# Reading a minibinder's interface with a DUF6293 protein

A tyrosine stands at the start of a helix in our target, an archaeal DUF6293 domain-containing protein. Small nonpolar residues follow it along the helix, and lysines and an arginine lie nearby. An 87-residue minibinder is modelled against this site. All structures and effects here come from comparing computer predictions, and none has been measured.

Target sequence: MNQKMKEIFLNEKPVMTLVTIRKSRKEIYGSIISRKIDTTYAHAVKIISQLEDEGLIKSEKQGRKKILTLTEKGERYADLFIEMLEMFEEEEEGASEGLSLSSQGSKLSDNTL

Starting binder: SEEEEIQRLFARADALFLAIIEGDDSEFTKTSNKLKASLRKISRNGKFRDIANGAIAIIDSMQAAGLTDAVLGMETVILAIYKMEDQ

Co-folded model of the target and the binder:
Amino acid sequence: MNQKMKEIFLNEKPVMTLVTIRKSRKEIYGSIISRKIDTTYAHAVKIISQLEDEGLIKSEKQGRKKILTLTEKGERYADLFIEMLEMFEEEEEGASEGLSLSSQGSKLSDNTL
Amino acid sequence: SEEEEIQRLFARADALFLAIIEGDDSEFTKTSNKLKASLRKISRNGKFRDIANGAIAIIDSMQAAGLTDAVLGMETVILAIYKMEDQ
């Protein structure tokens, strides 16, 4: 524990992968991840493999699909990342009150999924 | 070059995946055959032979299982390409 986790999470895409799974109300599989975090399928597979190897997500075959869920550890990390991202948004809104109105077509919460 | 061959493998694997999720049987046949051709070419290099032949076998299984179940093999194929890249 570990240098590998630090290396993985210095990149936005793995962070957003955990957050996407955590916030989803629907079953999540690899093809959905690649589109939601705006990357290739091959890259999403690598991220998913890394997160599985570190015990943050697990997968289960369900017919034709491989469903991704967070482990207890993965939920803890995802919840921390969600809180961090909300703090970033609050600081930007506080510093640019007028600009929050100009973001009406591009709020971060509207850009996903 | 070796790097170019590996990048072609990734591109063809992504195209195969797209054909699978869109349910395009004609494109599935085309892209899976193209990926196997690229894998056969790189398998002539001994350090890739076993990994490439393993990936070919997975694609053969995907073709036999049909479009509906083919997605199950895609992660294995992608991870095999990453193994080659790490050589």

At the outset, binder helix 1 meets target S31, Y41 and A42, while helix 4 spans target Y41, A42, V45, K46, R64 and K66. Every edit is to the binder, and each mutant is made from, and compared with, the best design so far.

## Helix 1 and the target's tyrosine

D14 hydrogen-bonds to the backbone of target A42, and I21 grazes target R35. True or false: D14→E with I21→Y strengthens predicted binding? True, it improves, and both edits are carried forward. E14 rests against target T40 and bonds to the target's Y41 backbone, Y21 lies against target R35, and binder E75 gains a backbone hydrogen bond with target Y41. The larger ring may cover the arginine better, but this mutant cannot separate the edits.

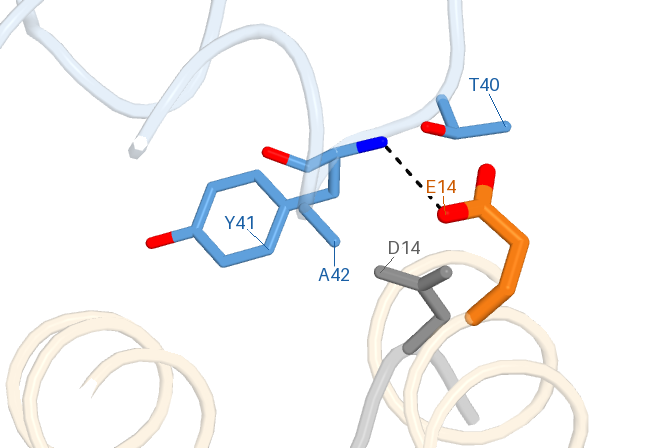
D14→E beside target T40, Y41 and A42, with the old side chain gray, the new one orange and target residues blue. The close-ups each come from a single predicted structure, whose polar contacts are dashed; the text counts only contacts that most of the models share.

F17 sits against target S31 and Y41, and I78 against target Y41, A42 and V45. How does F17→G with I78→D change modelled binding? It erodes it severely, and no reliable pose emerges. Removing a ring while putting a charge on a nonpolar patch probably strips away much of the hydrophobic contact.

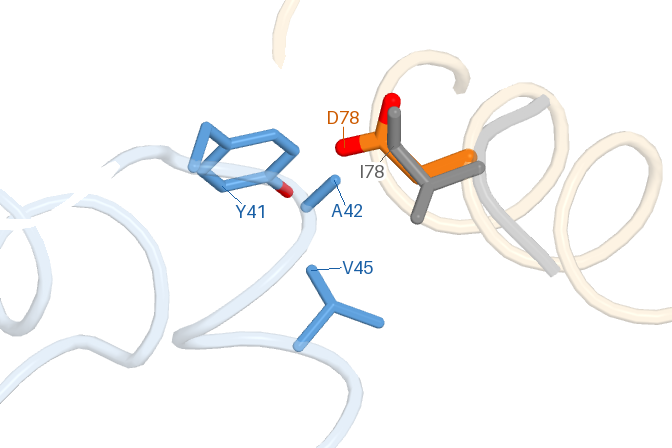
I78→D, overlaid on the earlier design's pose, with target Y41, A42 and V45.

Next to F17 and its contacts with target S31 and Y41, binder L18 just brushes target R35. Is F17→W with L18→V a predicted gain in affinity? No, computed affinity falls sharply. W17 keeps the same partners, V18 has no lasting contact, and binder E14 gains contact with target Y41 while E75 loses its hydrogen bond there. Tryptophan may be too bulky, although the shorter, helix-disfavoring valine could also be responsible.

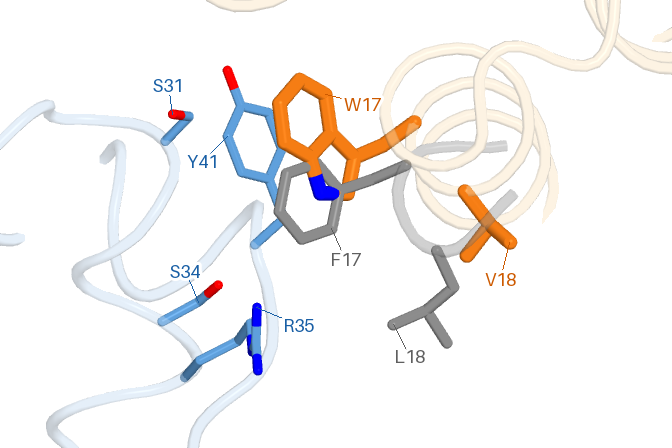
F17→W and L18→V with target S31, S34, R35 and Y41.

E14 touches target T40 and bonds to the target's Y41 backbone. Might you tell me whether E14→K makes a weaker binder in the prediction? Yes, a far weaker one, with no dependable placement. The first turn of a helix exposes backbone NH groups and a partial positive charge, which probably suit an acid and oppose lysine.

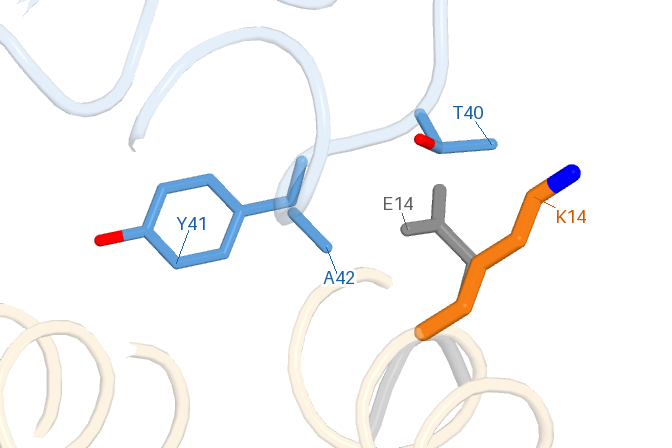
E14→K, overlaid on the earlier design's pose, with target T40, Y41 and A42.

## Helix 4 over target A42 and V45

I78 nestles among target Y41, A42 and V45. Can you say whether I78→F raises predicted binding? It doesn't; it lowers it greatly, leaving the pose uncertain. Both side chains are hydrophobic, so shape is the likely problem: the ring may not fit the space that isoleucine fills.

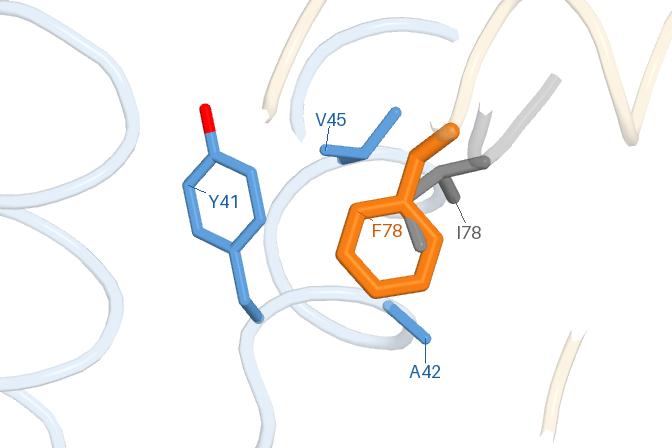
I78→F with target Y41, A42 and V45.

L72 only skims target R64, while I78 covers target Y41, A42 and V45. True or false: L72→V with I78→F strengthens modelled binding? False; it gets much weaker, and the binder finds no settled position. Trimming a side chain elsewhere on the helix apparently does not make room for the phenylalanine.

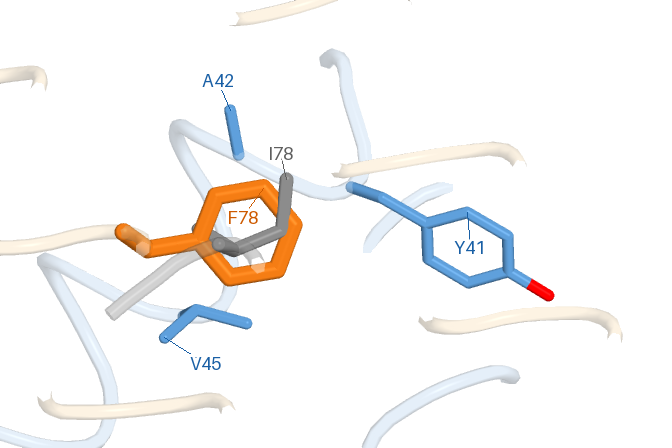
I78→F in the mutant that also carries L72→V, with target Y41, A42 and V45.

Y82 leans on target A42 and K46 and hydrogen-bonds to the A42 backbone. How, briefly, does Y82→F change predicted binding? It erodes it badly. F82 touches the same residues but lacks the hydrogen bond, and binder E75 loses its bond with target Y41. Since only a hydroxyl is removed, that group probably helps anchor helix 4.

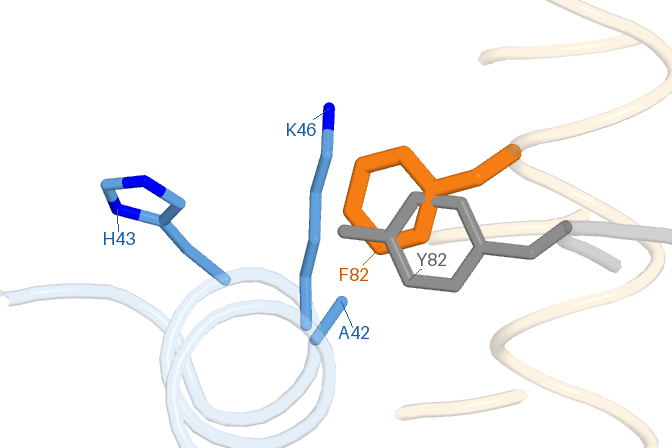
Y82→F with target A42, H43 and K46.

L18 makes glancing contact with target R35, and I78 lies on target Y41, A42 and V45. Does L18→E with I78→F bring a gain in computed affinity? No, it reduces it steeply, and no trustworthy pose results. I78→F does similar damage alone, so we learn little about glutamate at position 18.

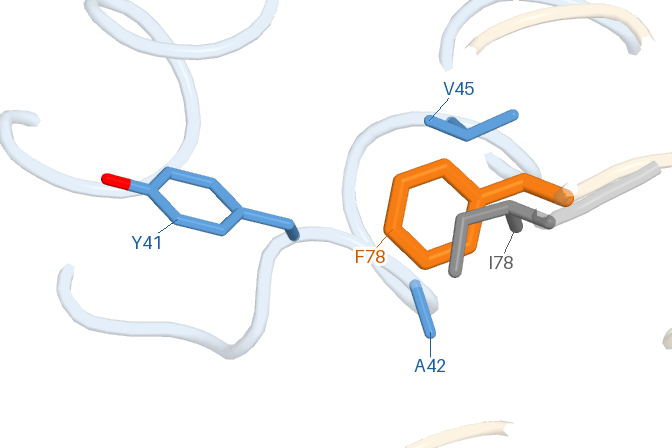
I78→F in the mutant that also carries L18→E, with target Y41, A42 and V45.

## Around the target's arginines

Y21 rests on target R35. I wonder, is Y21→A expected to make a weaker binder? Yes, the prediction is weaker. A21 makes no steady contact, and binder F17 loses target S31, although E14 gains contact with target Y41. The ring seems to supply useful surface, which suggests that it contributes to the gain from D14→E with I21→Y.

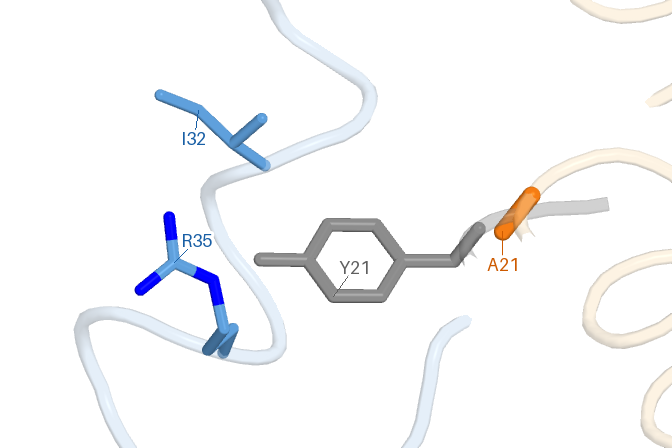
Y21→A with target I32 and R35.

F17 contacts target S31 and Y41, while T68, in a binder loop, has no regular partner. Would you say that F17→M with T68→E raises predicted binding? It does, and this mutant becomes the best design so far. The pose shifts: M17 keeps only target Y41, and E68 lies against target R64 in a salt bridge. Binder E14 and L18 gain contact with target Y41, and E14 adds a bond to the target's A42 backbone. Meanwhile, binder Y21 leaves target R35, and binder D69 gives up its contact and salt bridge with target R64. Flexible methionine and the new charge pair may together allow a better seating, but neither edit can take sole credit.

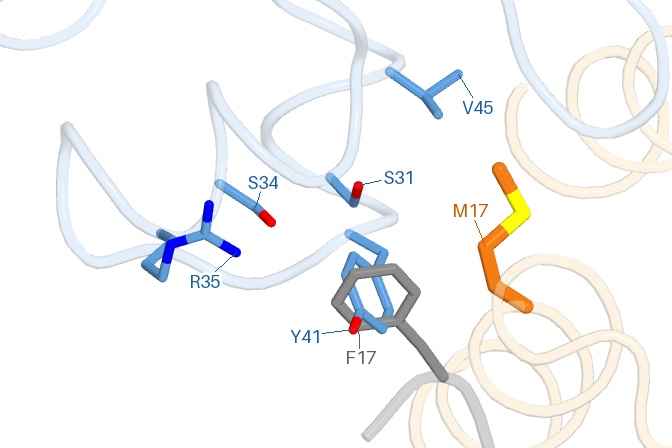
F17→M with target S31, S34, R35, Y41 and V45.

## The target's helix tip and basic patch

E14 now touches target T40 and Y41 and bonds to the Y41 and A42 backbone. Binder E75 contacts target V45 and forms a salt bridge with target K66. True or false: E14→K with E75→M strengthens computed binding? False; it gets far weaker, with no convincing pose. Lysine at position 14 is already unfavorable alone, and losing the acid opposite target K66 may add to the cost.

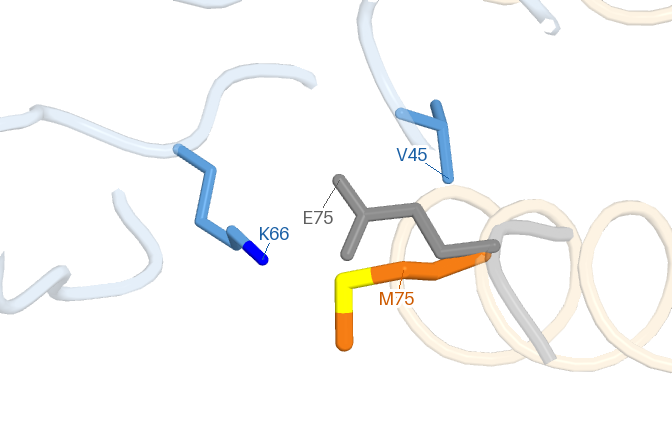
E75→M, overlaid on the earlier design's pose, with target V45 and K66.

E14 holds the target's Y41 and A42 backbone, and E68 pairs with target R64. In short, what does E14→P with E68→Q do to modelled binding? It erodes it heavily, and the binder cannot be placed with confidence. Proline lacks a hydrogen-bonding side chain and may distort helix 1, while neutral glutamine cannot form a salt bridge. Either could contribute.

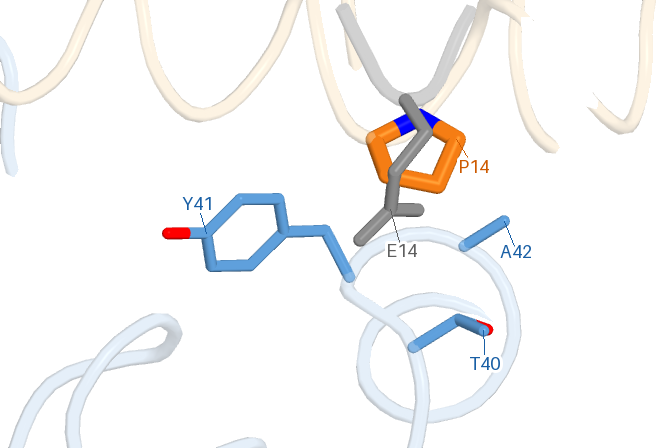
E14→P, overlaid on the earlier design's pose, with target T40, Y41 and A42.

Consider E14 alone, set against target T40 and Y41 and bonded to the Y41 and A42 backbone. Is E14→D a predicted gain-of-affinity substitution? Yes, computed affinity improves, and the edit is kept. D14 retains all those contacts, and binder Y21 gains target K65. The contacts at position 14 don't explain the difference, though the shorter acid may lose less freedom on binding. This restores the starting residue, a reminder that an edit carried along in a favorable pair need not remain the best choice.

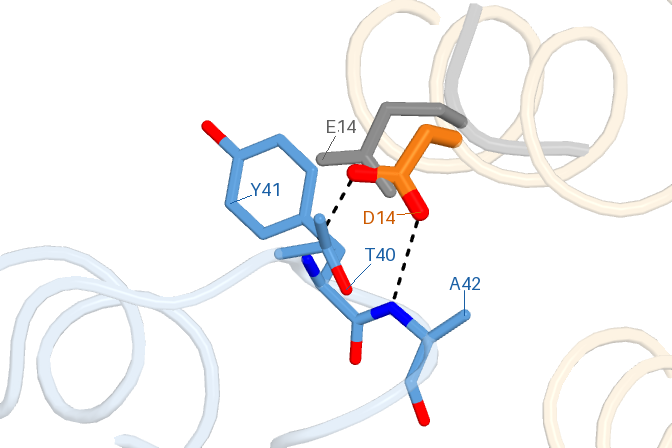
E14→D with target T40, Y41 and A42.

D14 meets target T40, Y41 and A42, and D69 forms a salt bridge with target K61. Could you tell me whether D14→E with D69→E gives a weaker binder in the model? Yes, a weaker one. Both longer acids keep their partners, so the contacts offer no explanation. Undoing the favorable E14→D edit may be enough to account for it.

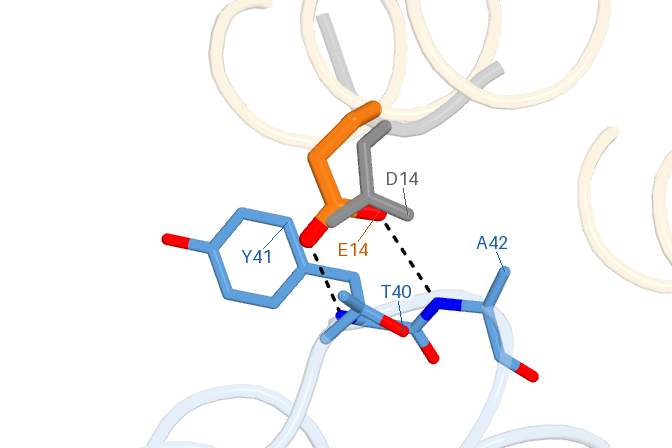
D14→E with target T40, Y41 and A42.

## Along helix 4 and its flanks

E75 touches target V45 and pairs with target K66, while I78 sits on target A42 and V45. Can you say whether E75→Q with I78→L raises expected binding? It doesn't; it lowers it drastically, and the pose is unresolved. These edits look mild, but one removes a charge and the other moves a branch point, and either might upset a close fit.

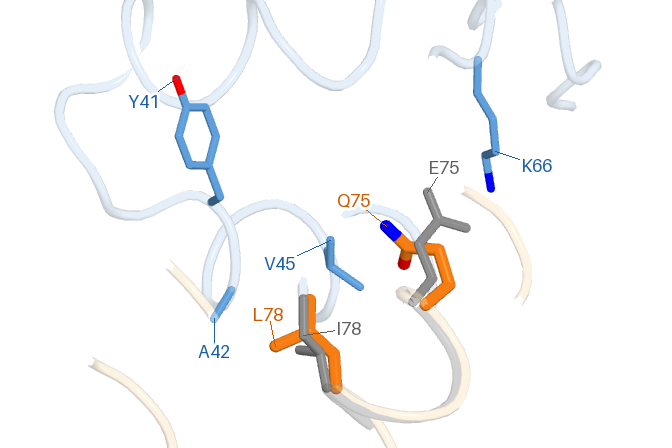
E75→Q and I78→L, overlaid on the earlier design's pose, with target Y41, A42, V45 and K66.

V71 lies against target K61 and R64, and I78 against target A42 and V45. True or false: V71→L with I78→V strengthens predicted binding? False; it gets much weaker. The binder shifts, bringing L71 to target S31 and V78 to target Y41, A42 and V45. Binder Y21 now touches and hydrogen-bonds to target R35, and D69 reaches target R64. However, binder D14 and L18 lose their packing with target Y41, and I20 loses its backbone bond with target R64. The new contacts apparently fail to repay those lost.

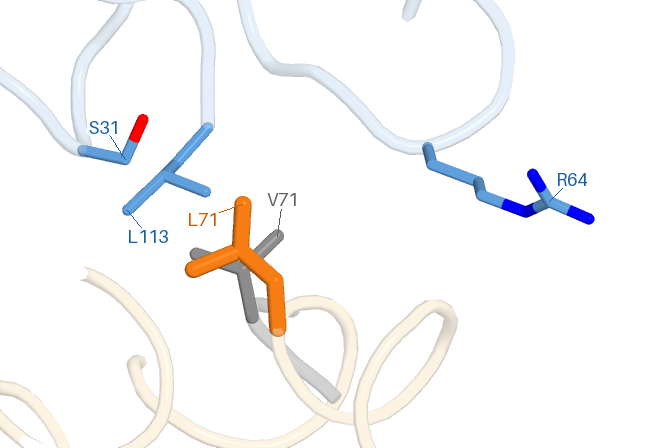
V71→L, with the old binder overlaid on the new pose, beside target S31, R64 and L113.

E68 pairs with target R64, while Y82 rests on target A42 and K46 and now bonds to the target's H43 backbone. How would you sum up the effect of E68→T with Y82→E on computed binding? It erodes it greatly, leaving no credible pose. The salt bridge and the ring are removed together, and the sensitivity to Y82→F suggests that losing tyrosine is part of the cause.

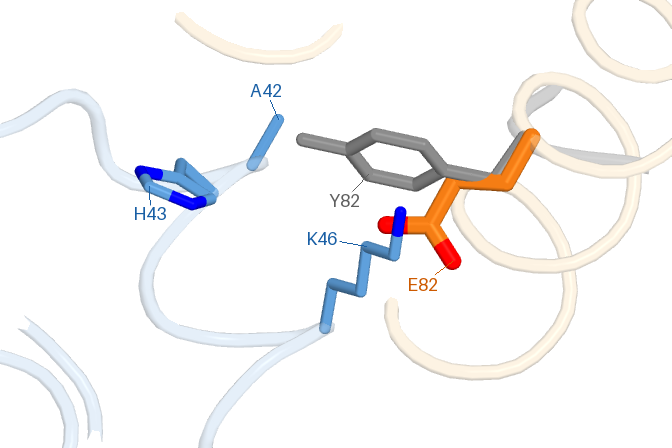
Y82→E, overlaid on the earlier design's pose, with target A42, H43 and K46.

E22 scarcely reaches target R64, and L79 covers target V45 and S49. Is E22→K with L79→A a gain in modelled affinity? No, it reduces it sharply, and no clear pose remains. Alanine probably leaves a gap against the target's helix, and lysine may be repelled by the arginine, but their shares are unknown.

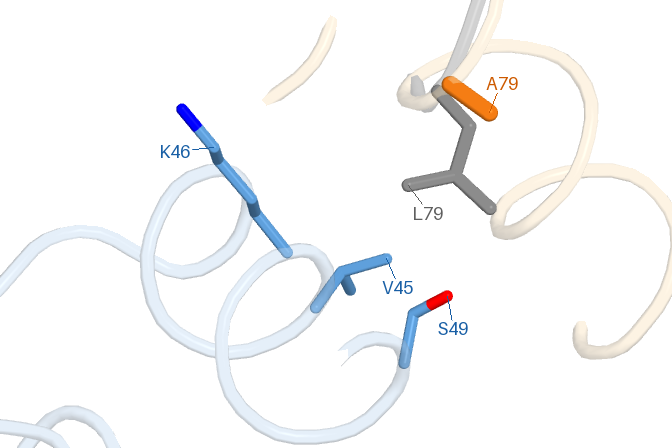
L79→A, overlaid on the earlier design's pose, with target V45, K46 and S49.

## The whole interface

The best design overall carries F17→M, I21→Y and T68→E, with position 14 back at its original aspartate. It is predicted to bind far better than the starting design.

Final binder: SEEEEIQRLFARADALMLAIYEGDDSEFTKTSNKLKASLRKISRNGKFRDIANGAIAIIDSMQAAGLEDAVLGMETVILAIYKMEDQ

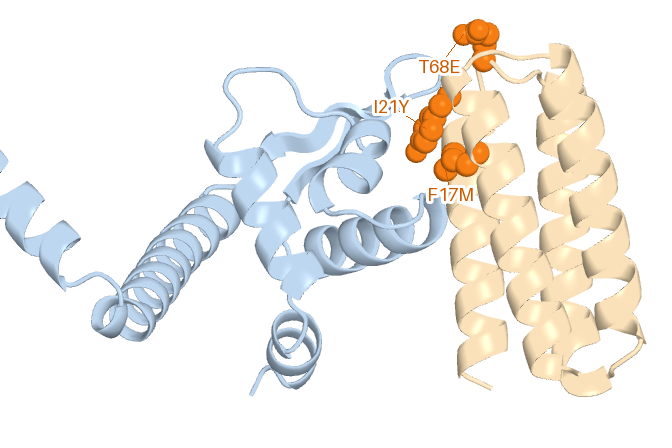
The whole final complex, with the target pale blue, the binder pale orange and side chains that differ from the start as orange spheres.

The predictions favor an acid at binder position 14, preferably aspartate in the final setting, to bond with the target's Y41 and A42 backbone. They also favor tyrosine at 82, whose hydroxyl appears to grip the same helical turn. Over target A42 and V45, isoleucine is preferred at 78, with binder F10 and L79 alongside. Every mutant that replaces I78 fares much worse, although only phenylalanine is tested alone.

In the favored design, binder M17, L18 and Y21 surround target Y41 with nonpolar and aromatic surface. The binder acids E68, D69 and E75 pair with target R64, K61 and K66, respectively, while binder V71 and L72 lie along that basic patch. Apart from Y21, the evidence for these positions comes from contacts and paired edits, so their individual worth is less certain.

The predictions argue against lysine at 14, phenylalanine at 78 or 82, and alanine at 21. More tentatively, they disfavor proline at 14, glycine or tryptophan at 17, a charge at 78, a small side chain at 79, and removal of the acids facing the target's basic patch.